Engineer: The surface in question is a face of beta strands and adjoining loops on a carboxypeptidase-like regulatory domain-containing protein from Flavobacteriaceae. The binder is a helical, 74-residue minibinder.

Target: MTTGILIGLISCSKKIYSCGLEPVLNIVSIDSEILNLKRIGIADTTLASISGKIYAKSINEKDTLTDNFAFTNIWVRDLKTDSLIGTTSDSKGEFQFTMPASEYDLQVQFIGFNNLKVKNVKVGTGEIISFSAILGQGDGTTEYKWNQVEFYNNTNK

Starting binder: SSLVEEVAEAIEAGDAERAMRIIRERHDEASEEELEEAERILYENSDKLEDNEVRELMLLIAYYLLKKGERYGQ

Backbone model:
Amino acid sequence: MTTGILIGLISCSKKIYSCGLEPVLNIVSIDSEILNLKRIGIADTTLASISGKIYAKSINEKDTLTDNFAFTNIWVRDLKTDSLIGTTSDSKGEFQFTMPASEYDLQVQFIGFNNLKVKNVKVGTGEIISFSAILGQGDGTTEYKWNQVEFYNNTNK
Amino acid sequence: SSLVEEVAEAIEAGDAERAMRIIRERHDEASEEELEEAERILYENSDKLEDNEVRELMLLIAYYLLKKGERYGQ
């Protein structure tokens, strides 16, 4: 019975009067975070893969919560072809999908949470990439660039 | 009826194929707000569908949301 809190918050993300929540009240924003974004191997295949887990951070009446974020959307947009390739996290917040070698913009998205964007992700042939993140409650965007992501993960021990 | 109302009825009835058809056929009529509401309703009613059906519908709604964002990405 965990959907009620999320439902109320999500339903207010853009159209306050349609969700029954009071307008202009204290809207909480929690930045989204990259937990890791690493190349962990290379397979003897043409396609690369990205896999990992998505978590949620939100505030209910009393607490900030972190939980497995099911059914969250994970996209890559090929910067050369403008093609979109995407997947969703499963009931445990886990996902995996494959894509050709290229340069991508990576996005994790769900209504009521700050979109997480990682720009200019270079993906090589057969690369195996681990990606896990936390989406924070809000109605904005948290943006990173790939050339700084390994730096963030390694220096923020 | 609006896209949101018809999609909601299909999801609540456990009819993922009808929900997908409605979204594919009528997404141009819907605003960003209406597509986001459909996403919320799908999440709230995810127990009425199989996991793969929820994931397919989530991906479809998100796709059209992203396309609308590009058209409004100023």

Analyst: Every structure and outcome here is a computed prediction, with nothing measured at the bench. The starting binder is our initial lead, and it has no reliably modelled position on the target.

Engineer: Does the variant combining E37L, R40Q and E44D in helix 3 with D51G in helix 4 lose affinity? The original residues have no dependable contacts.

Analyst: Yes, predicted affinity falls. Placement stays uncertain, so contacts cannot explain it, and no single edit can be blamed.

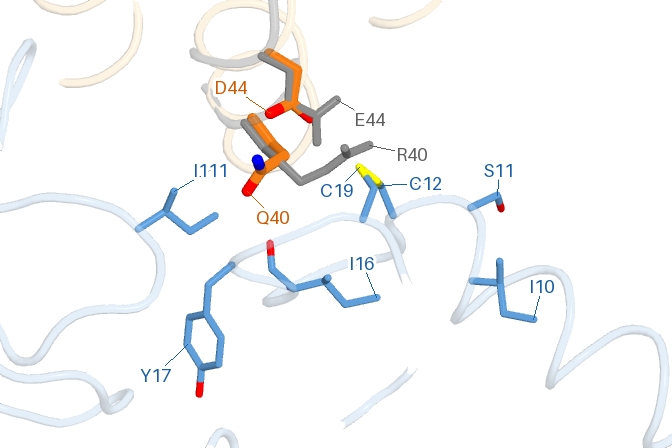
R40Q and E44D near target I10, Y17 and I111, with old side chains gray, new ones orange and target residues blue. Here and below, any dashes link polar atoms that lie close in one sampled model; only those that persist from model to model count as bonds in the text.

Engineer: If R55N went into helix 4, where R55 has no established partner, would the complex be more or less stable?

Analyst: Less stable, by prediction. Asparagine is shorter and uncharged, but without a trustworthy pose the cause stays open.

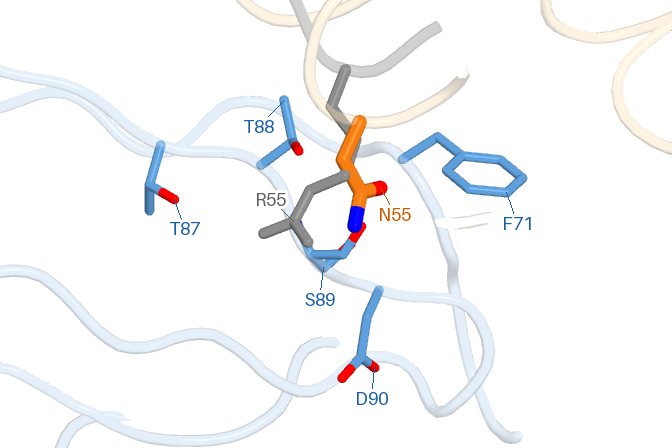
R55N with target F71, T88 and D90.

Engineer: A62, also in helix 4, has no settled contacts either. Would A62S mature affinity?

Analyst: Yes, the predicted gain is large, and a convincing pose appears. S62 rests against target N73 and W75 and hydrogen-bonds to W75 and Q109. A small hydroxyl probably satisfies these polar groups while letting the helix lie close. This becomes the current lead.

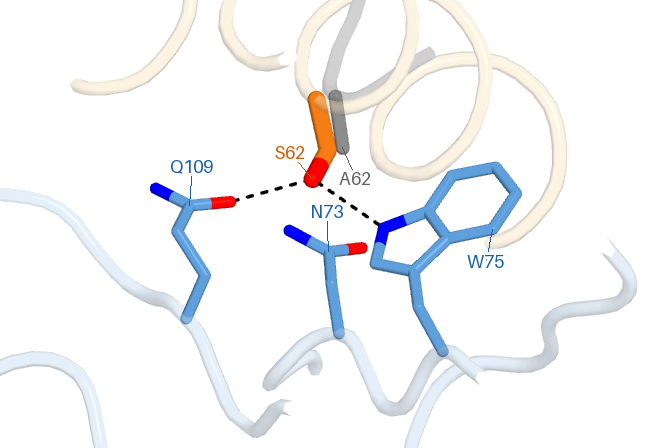
A62S with target N73, W75 and Q109.

Engineer: V54 in helix 4 leans on target F71. What happens to binding with V54Y?

Analyst: Predicted binding drops sharply, and the pose becomes unreliable. The tyrosine ring may be too bulky for the space beside F71, so valine stays.

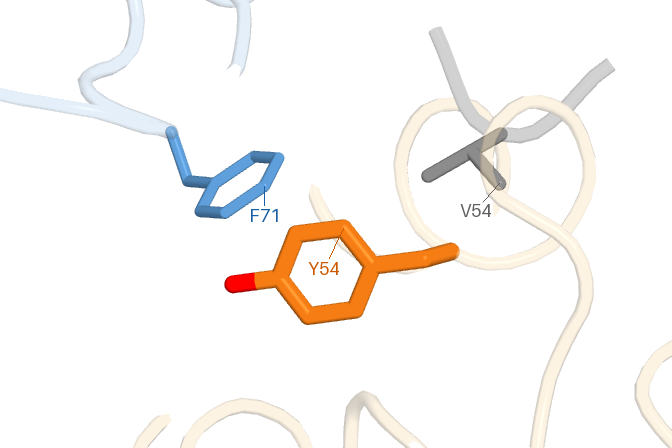
V54Y with target F71.

Engineer: E39 in helix 3 hydrogen-bonds to target Q109 and the I111 backbone, and packs against F110 and I111. Tighter or looser after E39D?

Analyst: Much looser in the prediction. D39 retains the Q109 bond and I111 packing but loses F110 and the backbone bond. The binder shifts, pulling its E36 off target I111 and its Y43 off target F71. Aspartate seems too short to span the site.

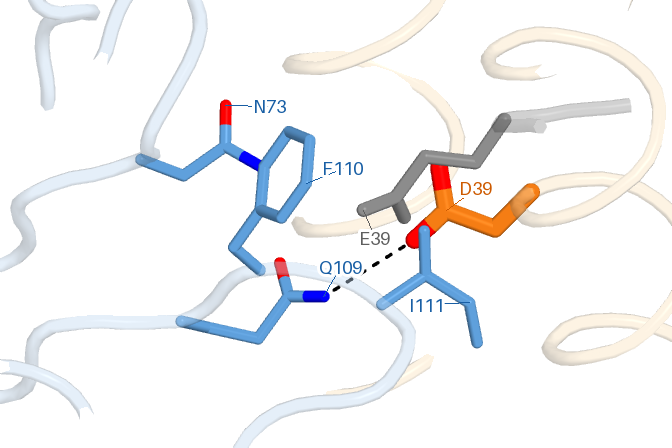
E39D with target Q109, F110 and I111.

Engineer: Does E39Q, replacing that same glutamate between target Q109 and I111, lose affinity?

Analyst: Yes, computed affinity is lost. Glutamine makes the same contacts, so they don't explain the decline. Perhaps a charged carboxylate accepts those hydrogen bonds more strongly than an amide does.

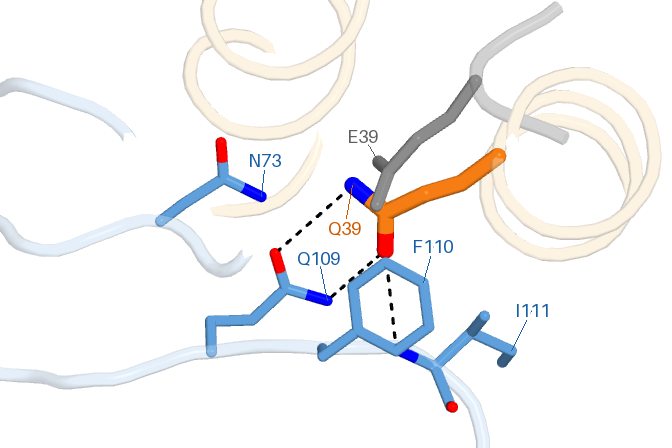
E39Q with target Q109, F110 and I111.

Engineer: And with E39P in place of that hydrogen-bonding glutamate, is the complex more or less stable?

Analyst: Far less stable, as modelled. Proline only grazes target F110 and I111, makes none of the hydrogen bonds, and may distort the helix. Together these variants suggest the position needs both reach and a carboxylate, and E39 remains.

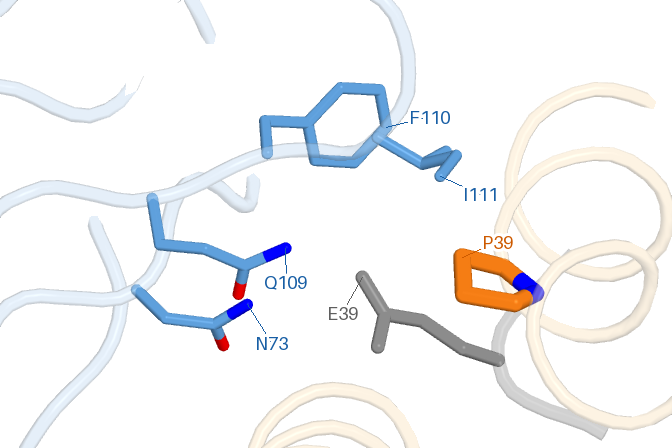
E39P with target Q109, F110 and I111.

Engineer: D51 in helix 4 sits against target F71. Does D51E count as affinity-maturing?

Analyst: Yes, predicted affinity improves. E51 keeps F71 and reaches target S91, packing against it and hydrogen-bonding to its side chain and backbone. The extra methylene apparently buys enough to outweigh the nearby negative charge of target D90. The current lead now includes E51.

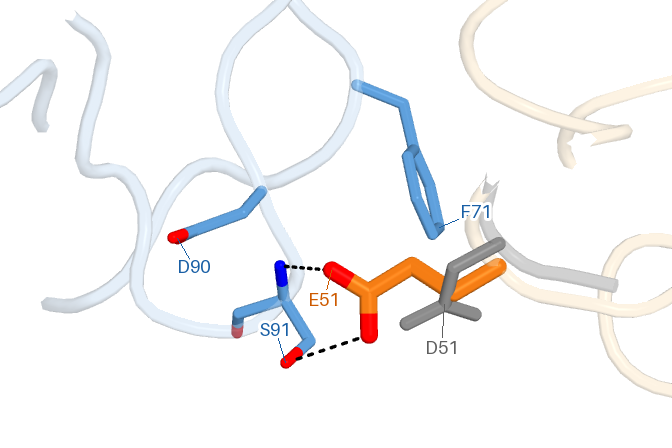
D51E with target F71, D90 and S91.

Engineer: What do E32L, E36K, L66I and G69E together do to binding? In helix 3, E36 touches target I111, and in helix 4, L66 touches target W75 and L84. E32 and G69 have no lasting contact.

Analyst: Binding is predicted to increase, and all four edits join the current lead. K36 still touches I111, I66 keeps W75 but leaves L84, and L32 and E69 stay off the target. These contacts don't account for the gain. Replacing glycine might steady the helix, but no edit can be credited alone.

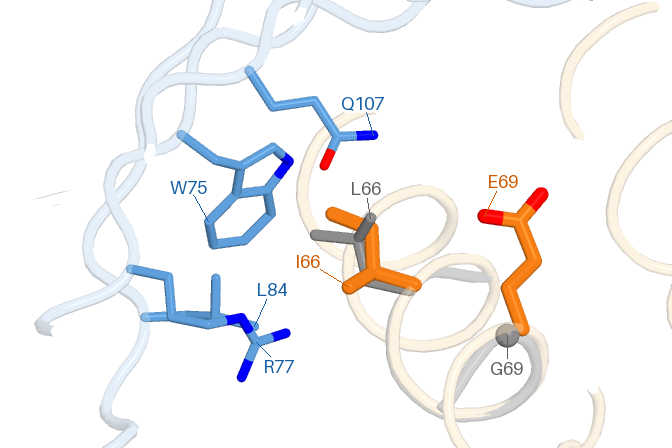
L66I and G69E with target W75, R77 and L84.

Engineer: R55 now lies against target F71, T88 and D90, hydrogen-bonding to the side chain and backbone of T88. Tighter or looser after R55Y?

Analyst: Modelled binding is much looser. Y55 keeps F71 and D90 and bonds to the target's S91 backbone, but abandons T88. As the pose shifts, binder I66 meets target Q107, while binder E51 loses F71 and its own bond to the S91 backbone. Arginine's flexible reach and hydrogen-bond donors probably suit this polar strand better.

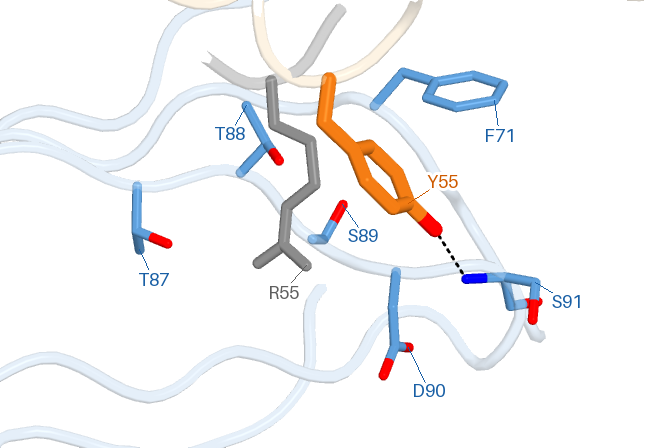
R55Y with target F71, T88, D90 and S91.

Engineer: L59 in helix 4 covers target W75, G86, T87 and T88. Does the L59Y variant lose affinity?

Analyst: Yes, the predicted loss is large. Y59 gives up T88. New contacts elsewhere don't compensate: binder E39 bonds to target N73, binder M58 meets target T88, and binder I66 meets target L84. Leucine probably fits the shallow surface over G86 better than a long, rigid ring.

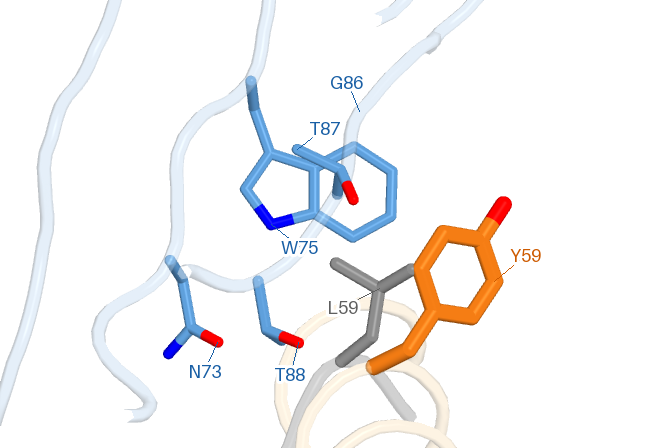
L59Y with target W75, G86, T87 and T88.

Engineer: E70 in helix 4 forms a salt bridge with target R77. Would E70W make the complex more or less stable?

Analyst: Less stable, the prediction says. Tryptophan lies against target R77 and L84, but that packing apparently cannot replace the charge pair. E70 is kept.

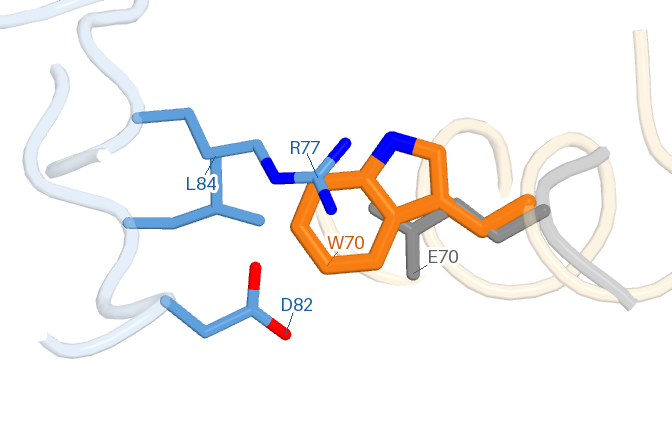
E70W with target R77, D82 and L84.

Engineer: Its neighbor R71 makes no persistent contact with the target. Is R71K an affinity-maturing edit?

Analyst: No, predicted affinity stays about flat. Lysine keeps the charge and is likewise clear of the target, which probably explains it. The current lead is unchanged.

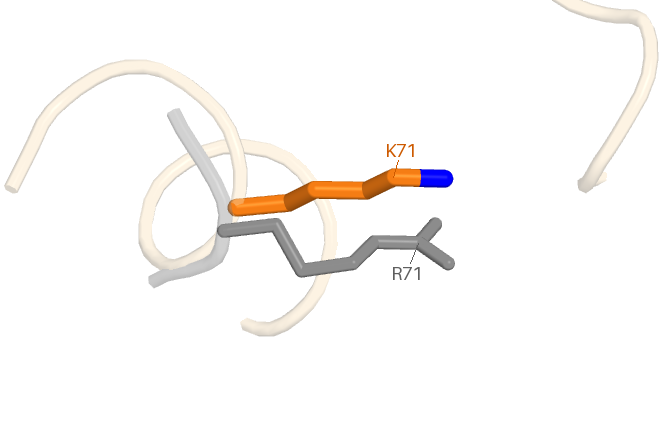
R71K, with no target residue near enough to draw.

Engineer: What happens to binding with K36L, Y43D, L65M and I66E together? K36 touches target I111, Y43 in helix 3 packs against target F71 and F110, L65 brushes target Q109, and I66 rests on target W75.

Analyst: Expected binding falls steeply, and no dependable pose remains. Y43D and I66E both put negative charges against aromatic rings, a plausible cause, though the combination hides each edit's share.

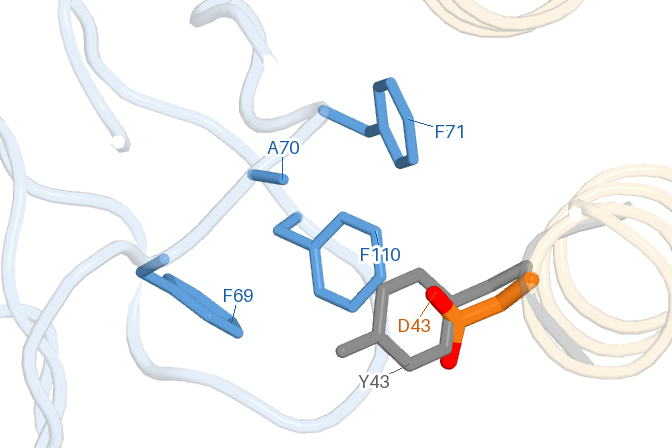
Y43D overlaid on the current lead's pose, with target F69, F71 and F110.

Engineer: S46 in helix 3 also touches target F71. Tighter or looser after S46K?

Analyst: Neither, really, in the model. K46 still touches F71, perhaps through its hydrocarbon stem, leaving the charge in solvent. The current lead keeps serine.

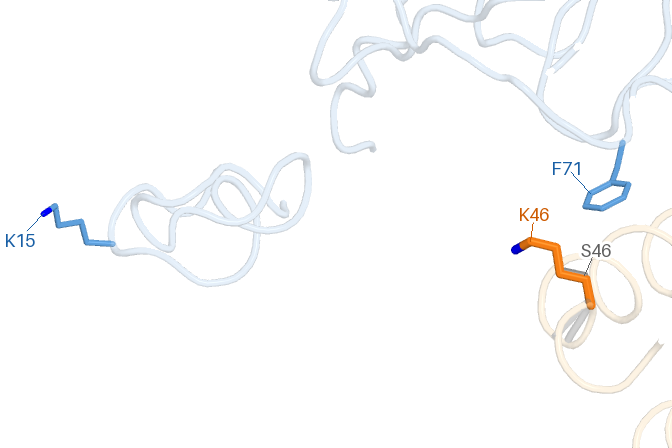
S46K with target K15 and F71.

Engineer: Does L65M on its own lose affinity, given that L65 in helix 4 only brushes target Q109?

Analyst: No, predicted affinity is roughly preserved. Methionine is just as peripheral, so this edit is unlikely to explain the earlier combination's loss by itself. It isn't carried forward.

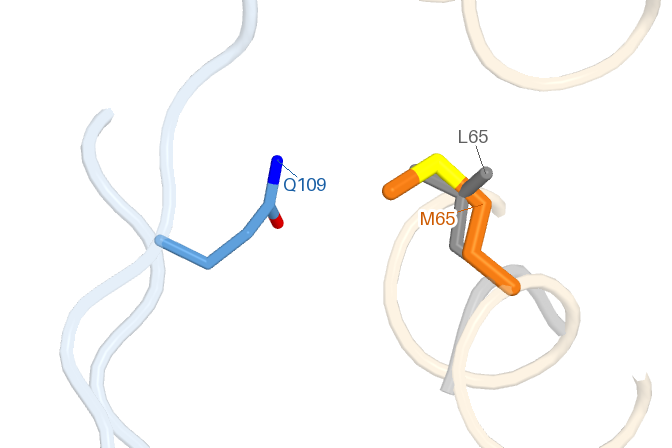
L65M with target Q109.

Engineer: Y63 in helix 4 packs against target W75 and L84. More or less stable with Y63F?

Analyst: About equally stable, as computed. Phenylalanine keeps both contacts, suggesting that the ring does the work and the hydroxyl is dispensable. Y63 stays in the current lead.

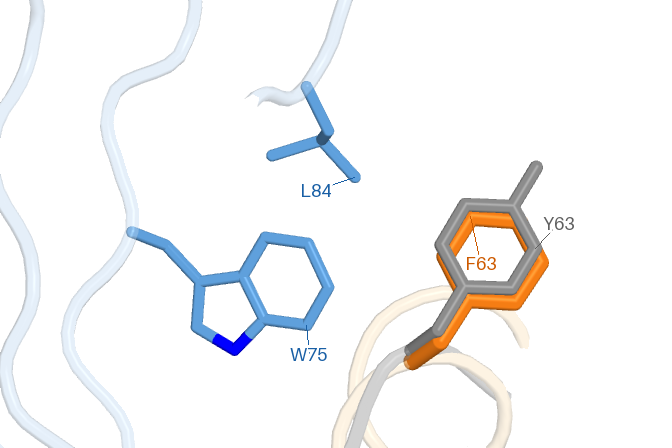
Y63F with target W75 and L84.

Engineer: Would K36E, E51D, R55Y and I66V together mature affinity? On the target, K36 touches I111, E51 bonds to S91, R55 bonds to T88, and I66 touches W75.

Analyst: No, they erode predicted affinity severely. E36 only skims I111, D51 loses steady contact, Y55 packs against F71, T88 and D90 without hydrogen bonds, and V66 touches W75 and L84. The pose moves, and binder E39 loses its bond to the target's I111 backbone. Binder R40, S62 and K67 gain contacts with target S13, N73 and L84, respectively. The loss fits the earlier results for aspartate at 51 and tyrosine at 55, though it can't be divided among the edits.

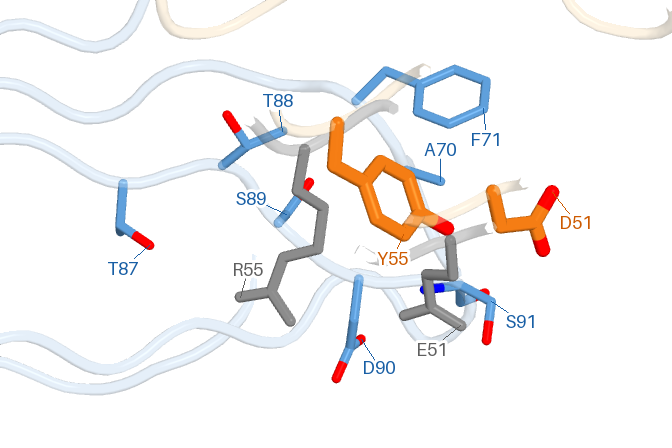
R55Y and E51D with target F71, T88, D90 and S91.

Engineer: Which design comes out best overall?

Analyst: The one carrying A62S, D51E, E32L, E36K, L66I and G69E. Its interface is confidently modelled, and its predicted binding is far better than the start's.

Final binder: SSLVEEVAEAIEAGDAERAMRIIRERHDEASLEELKEAERILYENSDKLEENEVRELMLLISYYLIKKEERYGQ

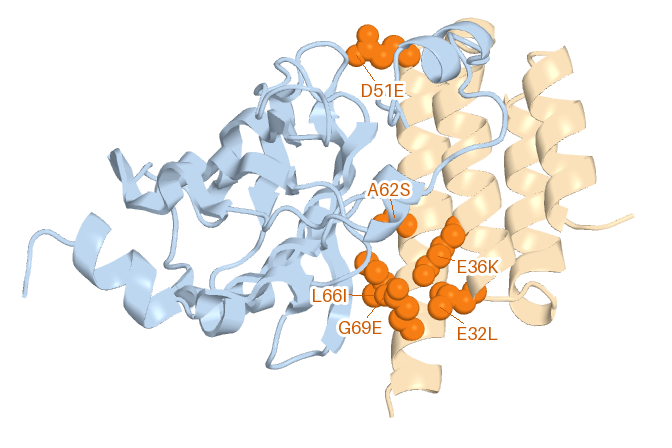
The final complex, with the target pale blue, the binder pale orange and side chains that differ from the start as orange spheres.

Engineer: So what does this target want from a binder?

Analyst: The predictions favor close packing on its aromatic residues, secured by polar side chains of suitable length. Binder Y43, V54 and M58 gather around target F71, while binder L59, I66 and a tyrosine or phenylalanine at 63 cover target W75. The polar anchors are binder S62 to target W75 and Q109, binder E39 to target Q109 and the I111 backbone, binder E51 to target S91, binder R55 to target T88, and binder E70 to target R77.

Binder positions 46, 65 and 71 tolerate the substitutions tried. The predictions disfavor tyrosine at 54, 55 or 59, shortening the glutamates at 39 or 51, and giving up the carboxylate at 39 or 70. Acidic residues against the target's aromatic rings also look risky, although that evidence comes only from combined edits.